# Reading a minibinder's interface with a glutaredoxin

A valine sits among charged residues on a helix of the target, a glutaredoxin from Paenibacillaceae, with a glutamate on one side and a lysine on the other. A 91-residue minibinder meets this surface mainly through its second and third helices. All structures and binding effects described here are computed, and none has been measured.

Target sequence: MSSNQKVVLWSKTGCHHCAQVKSLLEANNIAYENVSVDNNDALRDVLEVKYGIRYVPVVEVGGAGKFEAWTDLDLEHLQTLVGAVKVG

Starting binder sequence: DPADAGLSPDVRRALRIIRRLLRMYGGGPYERRILRVLRRKARRRGLSGVQVLQEAIRRVAAMAQTQPHERRRLLALRAELIRQRRAAAAQ

The two are predicted to dock like this:
Amino acid sequence: MSSNQKVVLWSKTGCHHCAQVKSLLEANNIAYENVSVDNNDALRDVLEVKYGIRYVPVVEVGGAGKFEAWTDLDLEHLQTLVGAVKVG
Amino acid sequence: DPADAGLSPDVRRALRIIRRLLRMYGGGPYERRILRVLRRKARRRGLSGVQVLQEAIRRVAAMAQTQPHERRRLLALRAELIRQRRAAAAQ
Repeated sequence: MSSNQKVVLWSKTGCHHCAQVKSLLEANNIAYENVSVDNNDALRDVLEVKYGIRYVPVVEVGGAGKFEAWTDLDLEHLQTLVGAVKVG
Repeated sequence: DPADAGLSPDVRRALRIIRRLLRMYGGGPYERRILRVLRRKARRRGLSGVQVLQEAIRRVAAMAQTQPHERRRLLALRAELIRQRRAAAAQ
């Protein structure tokens, strides 16, 4: 059965690195929710509260109260994380 | 509390209310960072205690939106923060 994992991408308009992340997720057929931080100080604050950062992109993977977060901007690390997330 | 240096009494009271409610409603893991963010905003913008409560409400709402597994608890926390903001505004 498919995993109960959810993927959330935190992004902003005009962000090349965010576009690279979107392309990687889509090439791997991973469904994701896009959370845009454009002109939204409250959402930037949520990243700061959760992870101590205010930049994007950020990718969250998880469900049922447990999330792994990719915040290091390292696409090779993201590729490994994406390989663990399979779309059924 | 040295973290509260330069903040008015009504802001300090708002922060104490927020800390108590975070602990009561399962927000403990986020407590330190939420309070730090709110203190920074209060100092930079010269916020009143009512305004600090309003900023907390906005952040809790945003957290509820982005964390569905905590949504019910965070919405309950938001509702209580709204009640506290109303009480503070009535002074």

That valine, target Val49, is surrounded by binder Tyr30, Arg33, Ile34 and Met63. Nearby, target Asp41, Asp45 and Glu48 form an acidic patch facing binder Arg40, Lys41, Arg45 and Arg59. Every mutation below is made in the binder.

## Around target Trp10, Glu48 and Lys50

Assume Thr66Ile is introduced into the starting design. Is binding predicted to drop? Yes, it is predicted to drop. Thr66, at the end of the binder's third helix, rests against target Trp10. With isoleucine, the binder cannot be placed reliably, so there are no new contacts to explain the loss. The site may prefer threonine's smaller size or its hydroxyl.

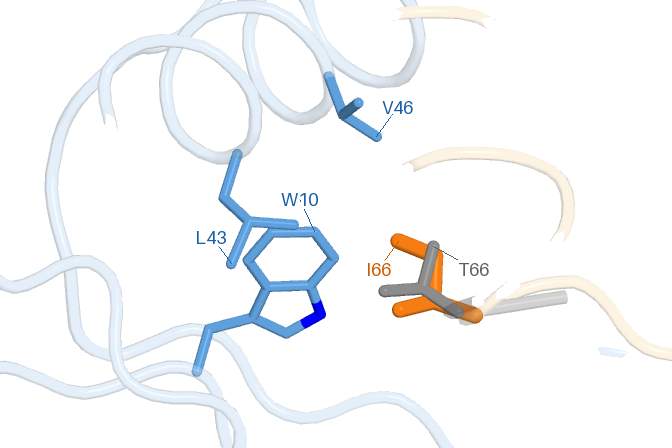
Thr66Ile, with the old side chain in gray, the new one in orange, and target Trp10, Leu43 and Val46 in blue. The close-ups each come from a single predicted structure, whose polar contacts are dashed; a bond that most other predictions lack is treated as absent in the text.

Might Val37Arg make this a weaker binder in the model? Yes, a weaker one is predicted. Val37, on the second helix, lies against target Asp45 and Glu48. Arginine would seem a natural partner for these acids, yet the variant has no dependable modelled position. Perhaps the space suits a compact nonpolar group better than a long charged one.

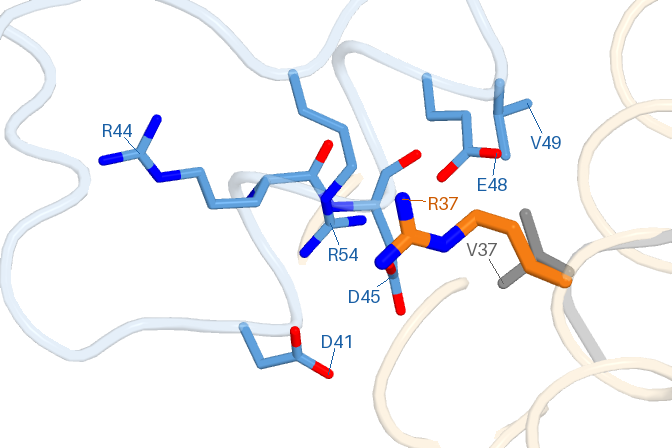
Val37Arg, laid onto the earlier design's pose, near target Asp45, Glu48 and Val49.

If the binder carried Gln67Met, would it be expected to hold the target more firmly? Yes, more firmly, by prediction. Gln67, in the loop after the third helix, touches target Lys50 and hydrogen-bonds to it. Methionine keeps the contact without the bond, while binder His69 loses touch with target Phe67. The nonpolar stem of the lysine plausibly suits methionine, and an exposed hydrogen bond may be worth little when water competes for it. This variant becomes the best design so far.

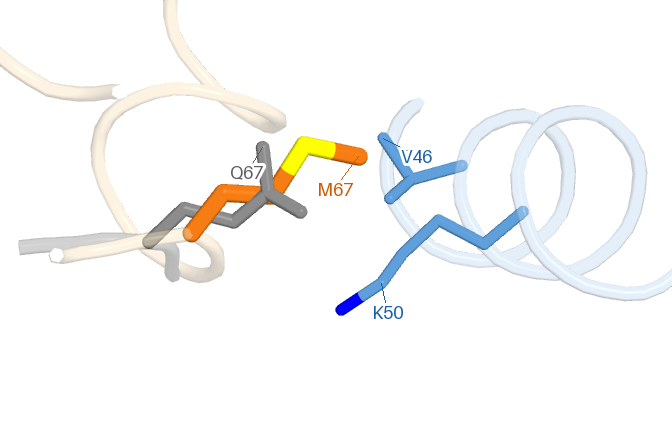
Gln67Met beside target Val46 and Lys50.

## Along the binder's second helix

Would the Arg33Asn variant be expected to bind less well than the best design so far? Yes, weaker binding is predicted. Arg33 lies against target Val49 and hydrogen-bonds to the backbone of Val49 and Lys50. Asparagine still touches Val49, but bonds to the target backbone at Glu48 and Val49. Since hydrogen bonding survives, the loss may come from the shorter side chain covering less surface.

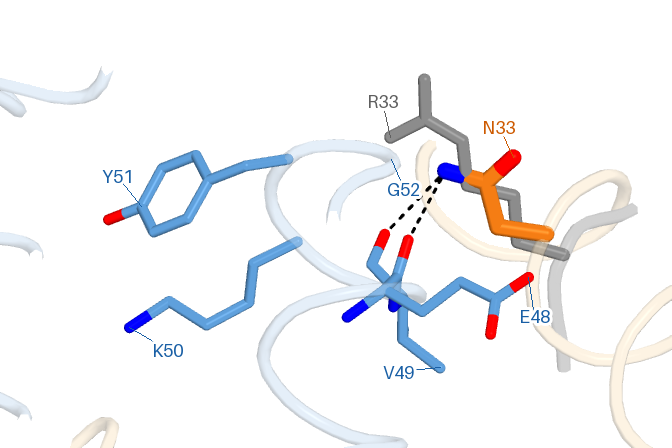
Arg33Asn alongside the target stretch from Glu48 to Gly52.

Suppose Tyr30Met is introduced. Is binding predicted to fall? Yes, the predicted fall is large. Tyr30 sits against target Val49, and with methionine no trustworthy bound arrangement emerges. A reasonable inference is that the broad, rigid ring covers the valine in a way that a flexible chain cannot.

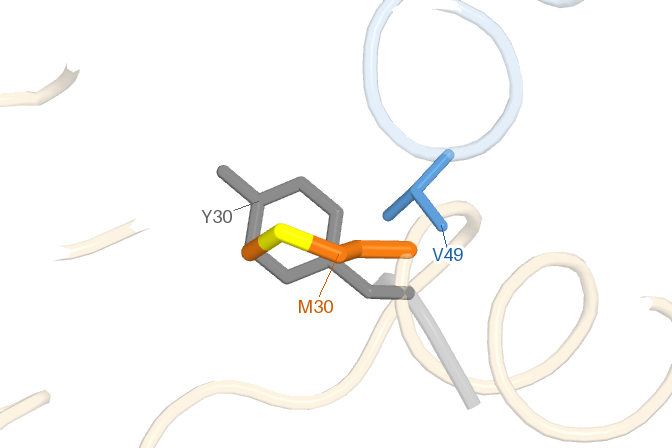
Tyr30Met next to target Val49.

Can you tell whether Arg45Asn weakens predicted binding? It comes out about equivalent. Arg45 forms a salt bridge with target Asp41, whereas asparagine makes no lasting contact with the target. Elsewhere, binder Arg33 picks up a contact with target Tyr51. Either the bridge contributes little or the new contact offsets its loss. Arg45 is retained.

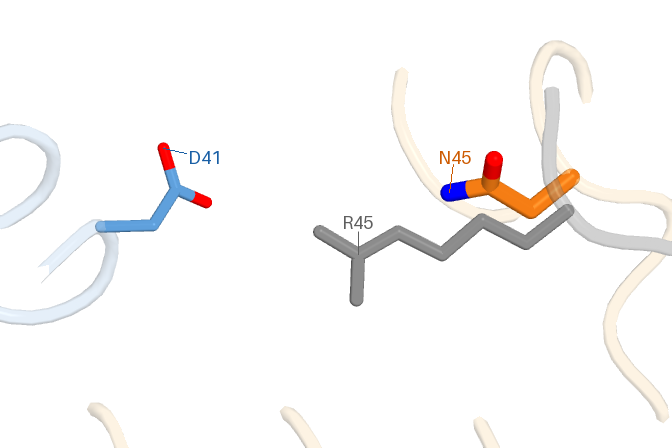
Arg45Asn with target Asp41.

With Val37Ile in place, would the modelled binder hold on more firmly? Yes, a firmer hold is predicted. Isoleucine meets the same target residues as valine, Asp45 and Glu48. Its extra carbon may fit more snugly against their nonpolar portions, although the unchanged partners do not establish that. Ile37 joins Met67 in the best design so far.

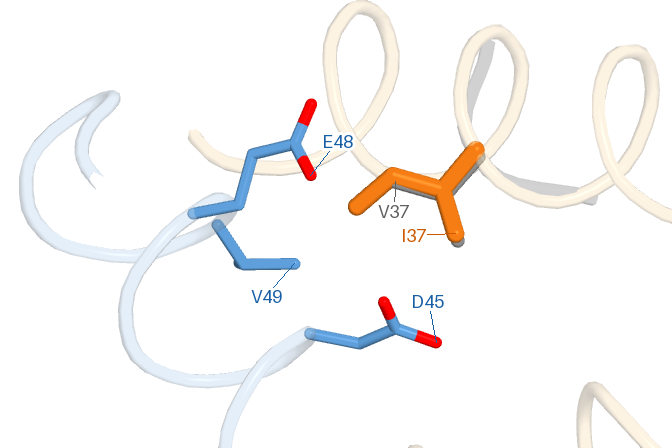
Val37Ile facing target Asp45, Glu48 and Val49.

Is the Arg33Tyr variant expected to bind less well? Yes, much weaker binding is predicted. In this design, Arg33 touches target Val49 and Tyr51 and bonds to the backbone of Val49 and Lys50. The tyrosine variant's placement is too uncertain to describe. A stiff ring probably cannot follow the path that arginine's flexible chain takes over the surface.

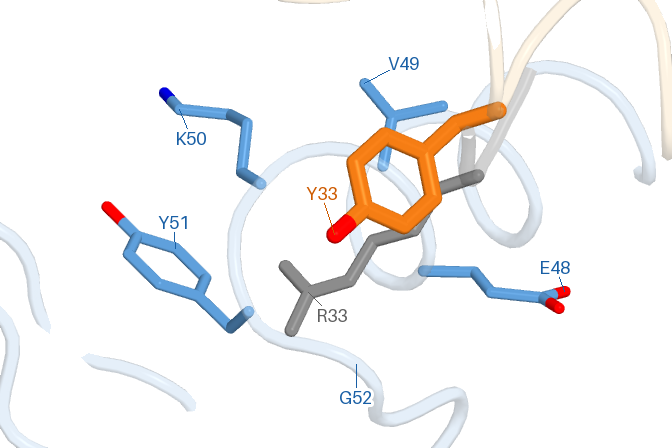
Arg33Tyr near target Val49, Lys50 and Tyr51.

## Facing the target's acidic patch

Assume this round introduces Arg59Ile. Is binding predicted to drop? No, it is predicted to rise substantially. Arg59, on the third helix, forms salt bridges with target Asp41 and Asp45 and leans on Ala42 and Asp45. Isoleucine keeps only the packing against Asp45. Meanwhile, binder His69 gains a hydrogen bond to the backbone of target Gly65, and binder Glu55 comes close to the like charge of target Asp45.

The contacts alone do not explain so large a gain. Binder Lys41 already pairs with the same aspartates, so arginine may add too little to repay the cost of shedding water, while a compact nonpolar residue may let the helix settle better. Ile59 is carried forward.

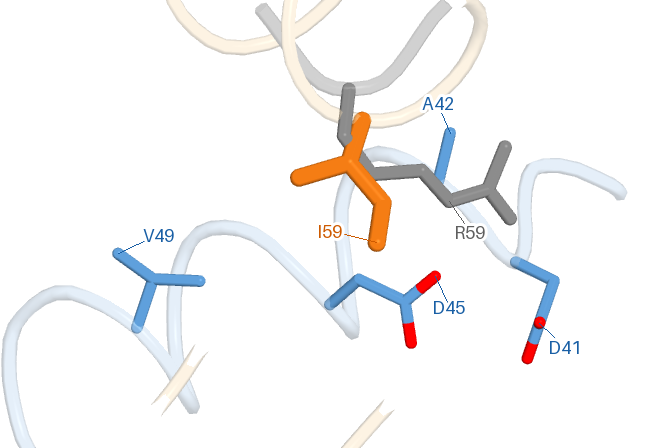
Arg59Ile among target Asp41, Ala42, Asp45 and Val49.

Might Ile59His make the modelled binder weaker? Yes, it is predicted to be weaker. Histidine keeps the contact with target Asp45 and also reaches Val46 and Val49, while binder Ala62 meets target Leu43. However, binder Arg33 loses its bond to the target Lys50 backbone and its contact with Tyr51, and binder Met63 leaves target Val46. The polar ring seems to gain its contacts at the expense of others, and Ile59 stays.

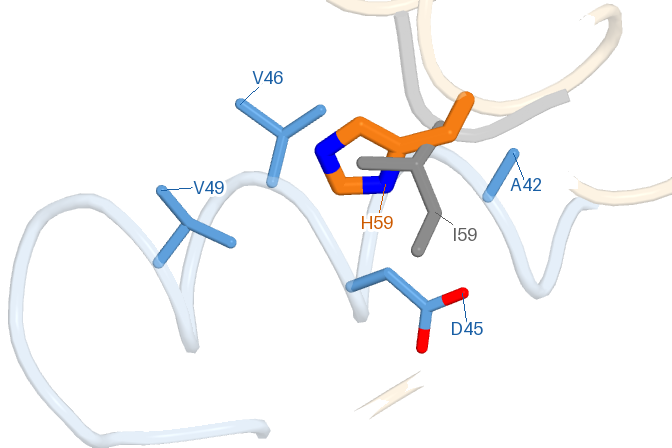
Ile59His with target Ala42, Asp45, Val46 and Val49.

If Arg40Lys were made, would a firmer hold be predicted? No, the predicted hold is about as firm as before. Arg40, on the second helix, pairs with target Glu48 but also lies near the positive charge of target Arg54. Lysine preserves the salt bridge without that close approach. Either positive side chain appears to serve, and Arg40 is kept.

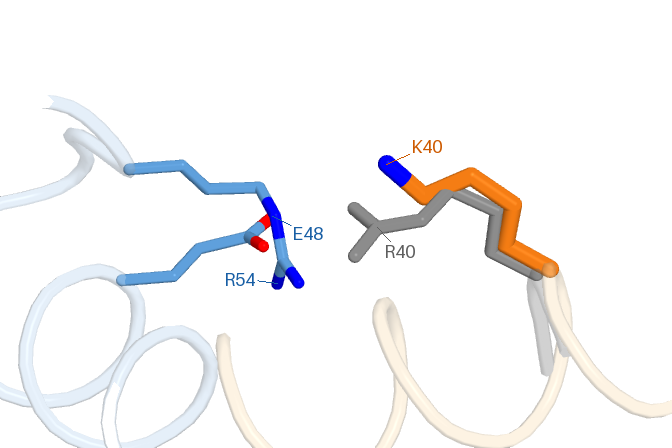
Arg40Lys near target Glu48 and Arg54.

## Beside target Glu48 and Val49

Would poorer binding be expected from Arg33Met? No, comparable binding is predicted. Methionine gives up arginine's backbone hydrogen bonds and its contact with target Tyr51, and lies against target Glu48 and Val49. Taken with the asparagine and tyrosine rounds, this suggests that a long, flexible side chain matters more here than charge or hydrogen bonding. The best design so far keeps Arg33.

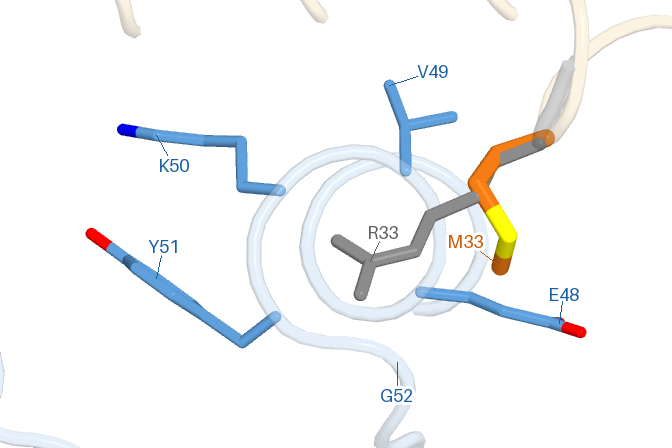
Arg33Met beside target Glu48, Val49, Lys50 and Tyr51.

Suppose Ile37Val restores the original residue. Is binding predicted to drop? No, it is predicted to stay roughly level. Valine still touches target Glu48 but loses isoleucine's contact with Asp45. Isoleucine's earlier advantage arose while binder position 59 held arginine, so the value of the extra carbon may depend on its surroundings. Ile37 remains in place.

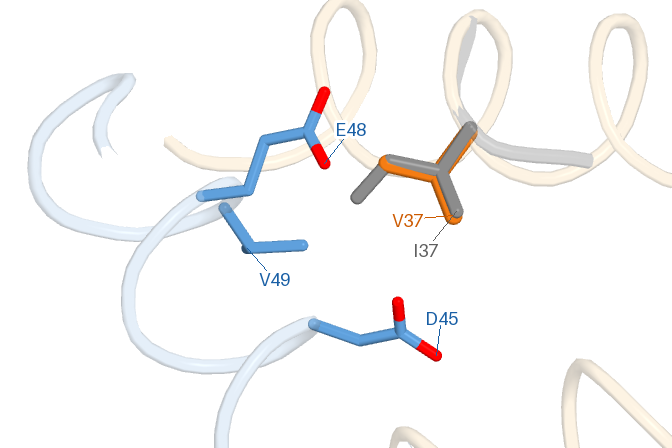
Ile37Val opposite target Asp45, Glu48 and Val49.

## The rim of the interface and beyond

Can you tell whether Ala3Gly gives a weaker binder in the model? The two are predicted to be about equivalent. Position 3 lies in a loop near the start of the binder, where neither alanine nor glycine keeps up any contact with the target. Removing this methyl group presumably leaves the interface undisturbed, and the mutation is not adopted.

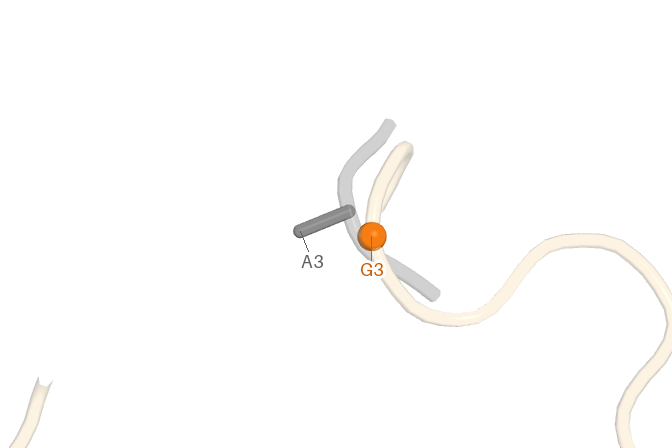
Ala3Gly, with no target residue close enough to be drawn.

If the binder carried Thr66Trp, would it be expected to grip more firmly? No, a looser grip is expected. Threonine touches only target Trp10. Tryptophan spreads onto target Glu33, Val35 and Leu43 as well, and its backbone hydrogen-bonds to target Lys50, but binder Met63 loses target Val46. The bulky ring may displace neighbouring packing. Since isoleucine also fares worse here, a small side chain seems preferable, and Thr66 stays.

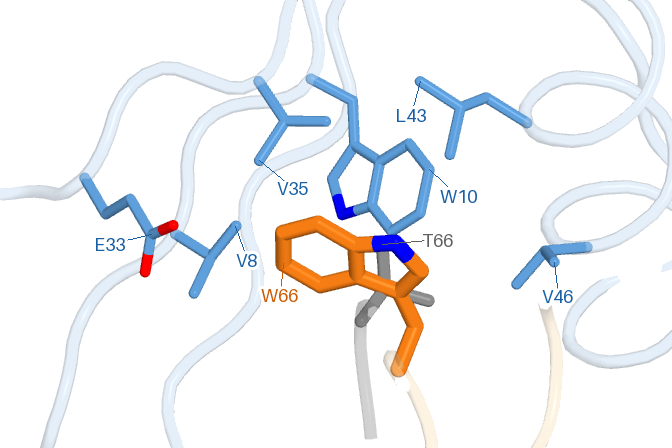
Thr66Trp among target Trp10, Glu33, Val35 and Leu43.

Would the His69Gln variant be expected to bind less well than the best design so far? No, similar binding is predicted. His69, on the fourth helix, lies against target Ala64 and Gly65 and bonds to the Gly65 backbone. Glutamine retains only a contact with Gly65, which suggests that the hydrogen bond contributes little. His69 is retained.

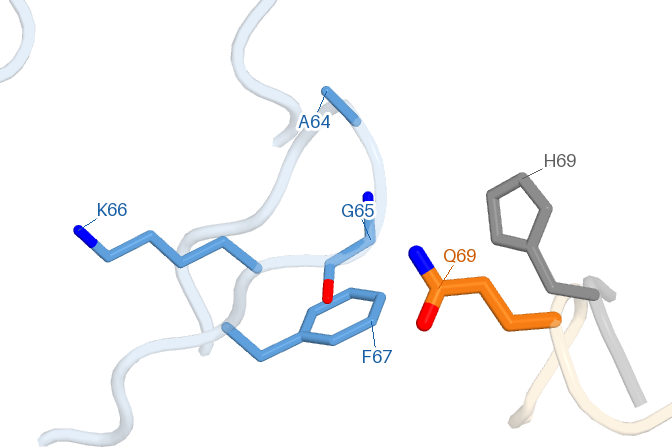
His69Gln beside target Ala64, Gly65, Lys66 and Phe67.

## The whole interface

The best design overall is Val37Ile/Arg59Ile/Gln67Met. It is predicted to bind far better than the starting design, and its interface is modelled with confidence.

Final binder sequence: DPADAGLSPDVRRALRIIRRLLRMYGGGPYERRILRILRRKARRRGLSGVQVLQEAIRIVAAMAQTMPHERRRLLALRAELIRQRRAAAAQ

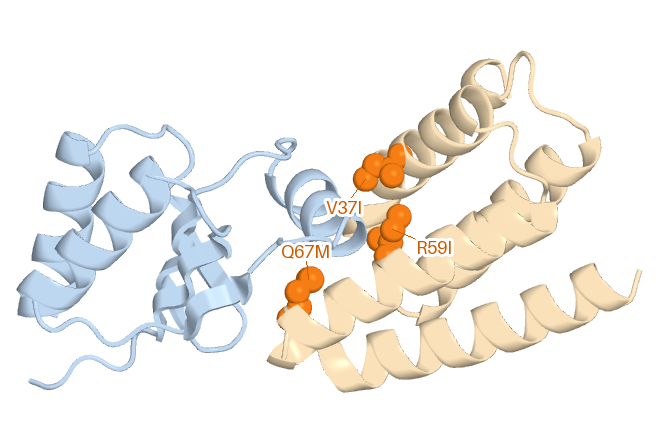
The final complex, with the target in pale blue, the binder in pale orange, and the side chains that differ from the start as orange spheres.

What does this target want from a binder? The predictions favor a cover over target Val49, with the ring of binder Tyr30 and a long, flexible arginine or methionine at position 33. Binder Ile34 and Met63 complete that cover, though neither is tested by mutation. Against target Asp45, they favor compact, branched nonpolar residues: isoleucine at binder position 59, and isoleucine at 37, where valine does about as well once Ile59 is present. Methionine at binder position 67 suits target Lys50, and a small threonine at 66 suits target Trp10.

Positive binder residues line the acidic patch in the model, but lysine can replace Arg40, and the salt bridge from Arg45 appears dispensable. The predictions argue against arginine at binder positions 37 and 59, histidine at 59, methionine at 30, asparagine or tyrosine at 33, and isoleucine or tryptophan at 66. Even on this charged surface, they tend to favor a side chain that fits over one that adds a salt bridge or reaches more neighbours.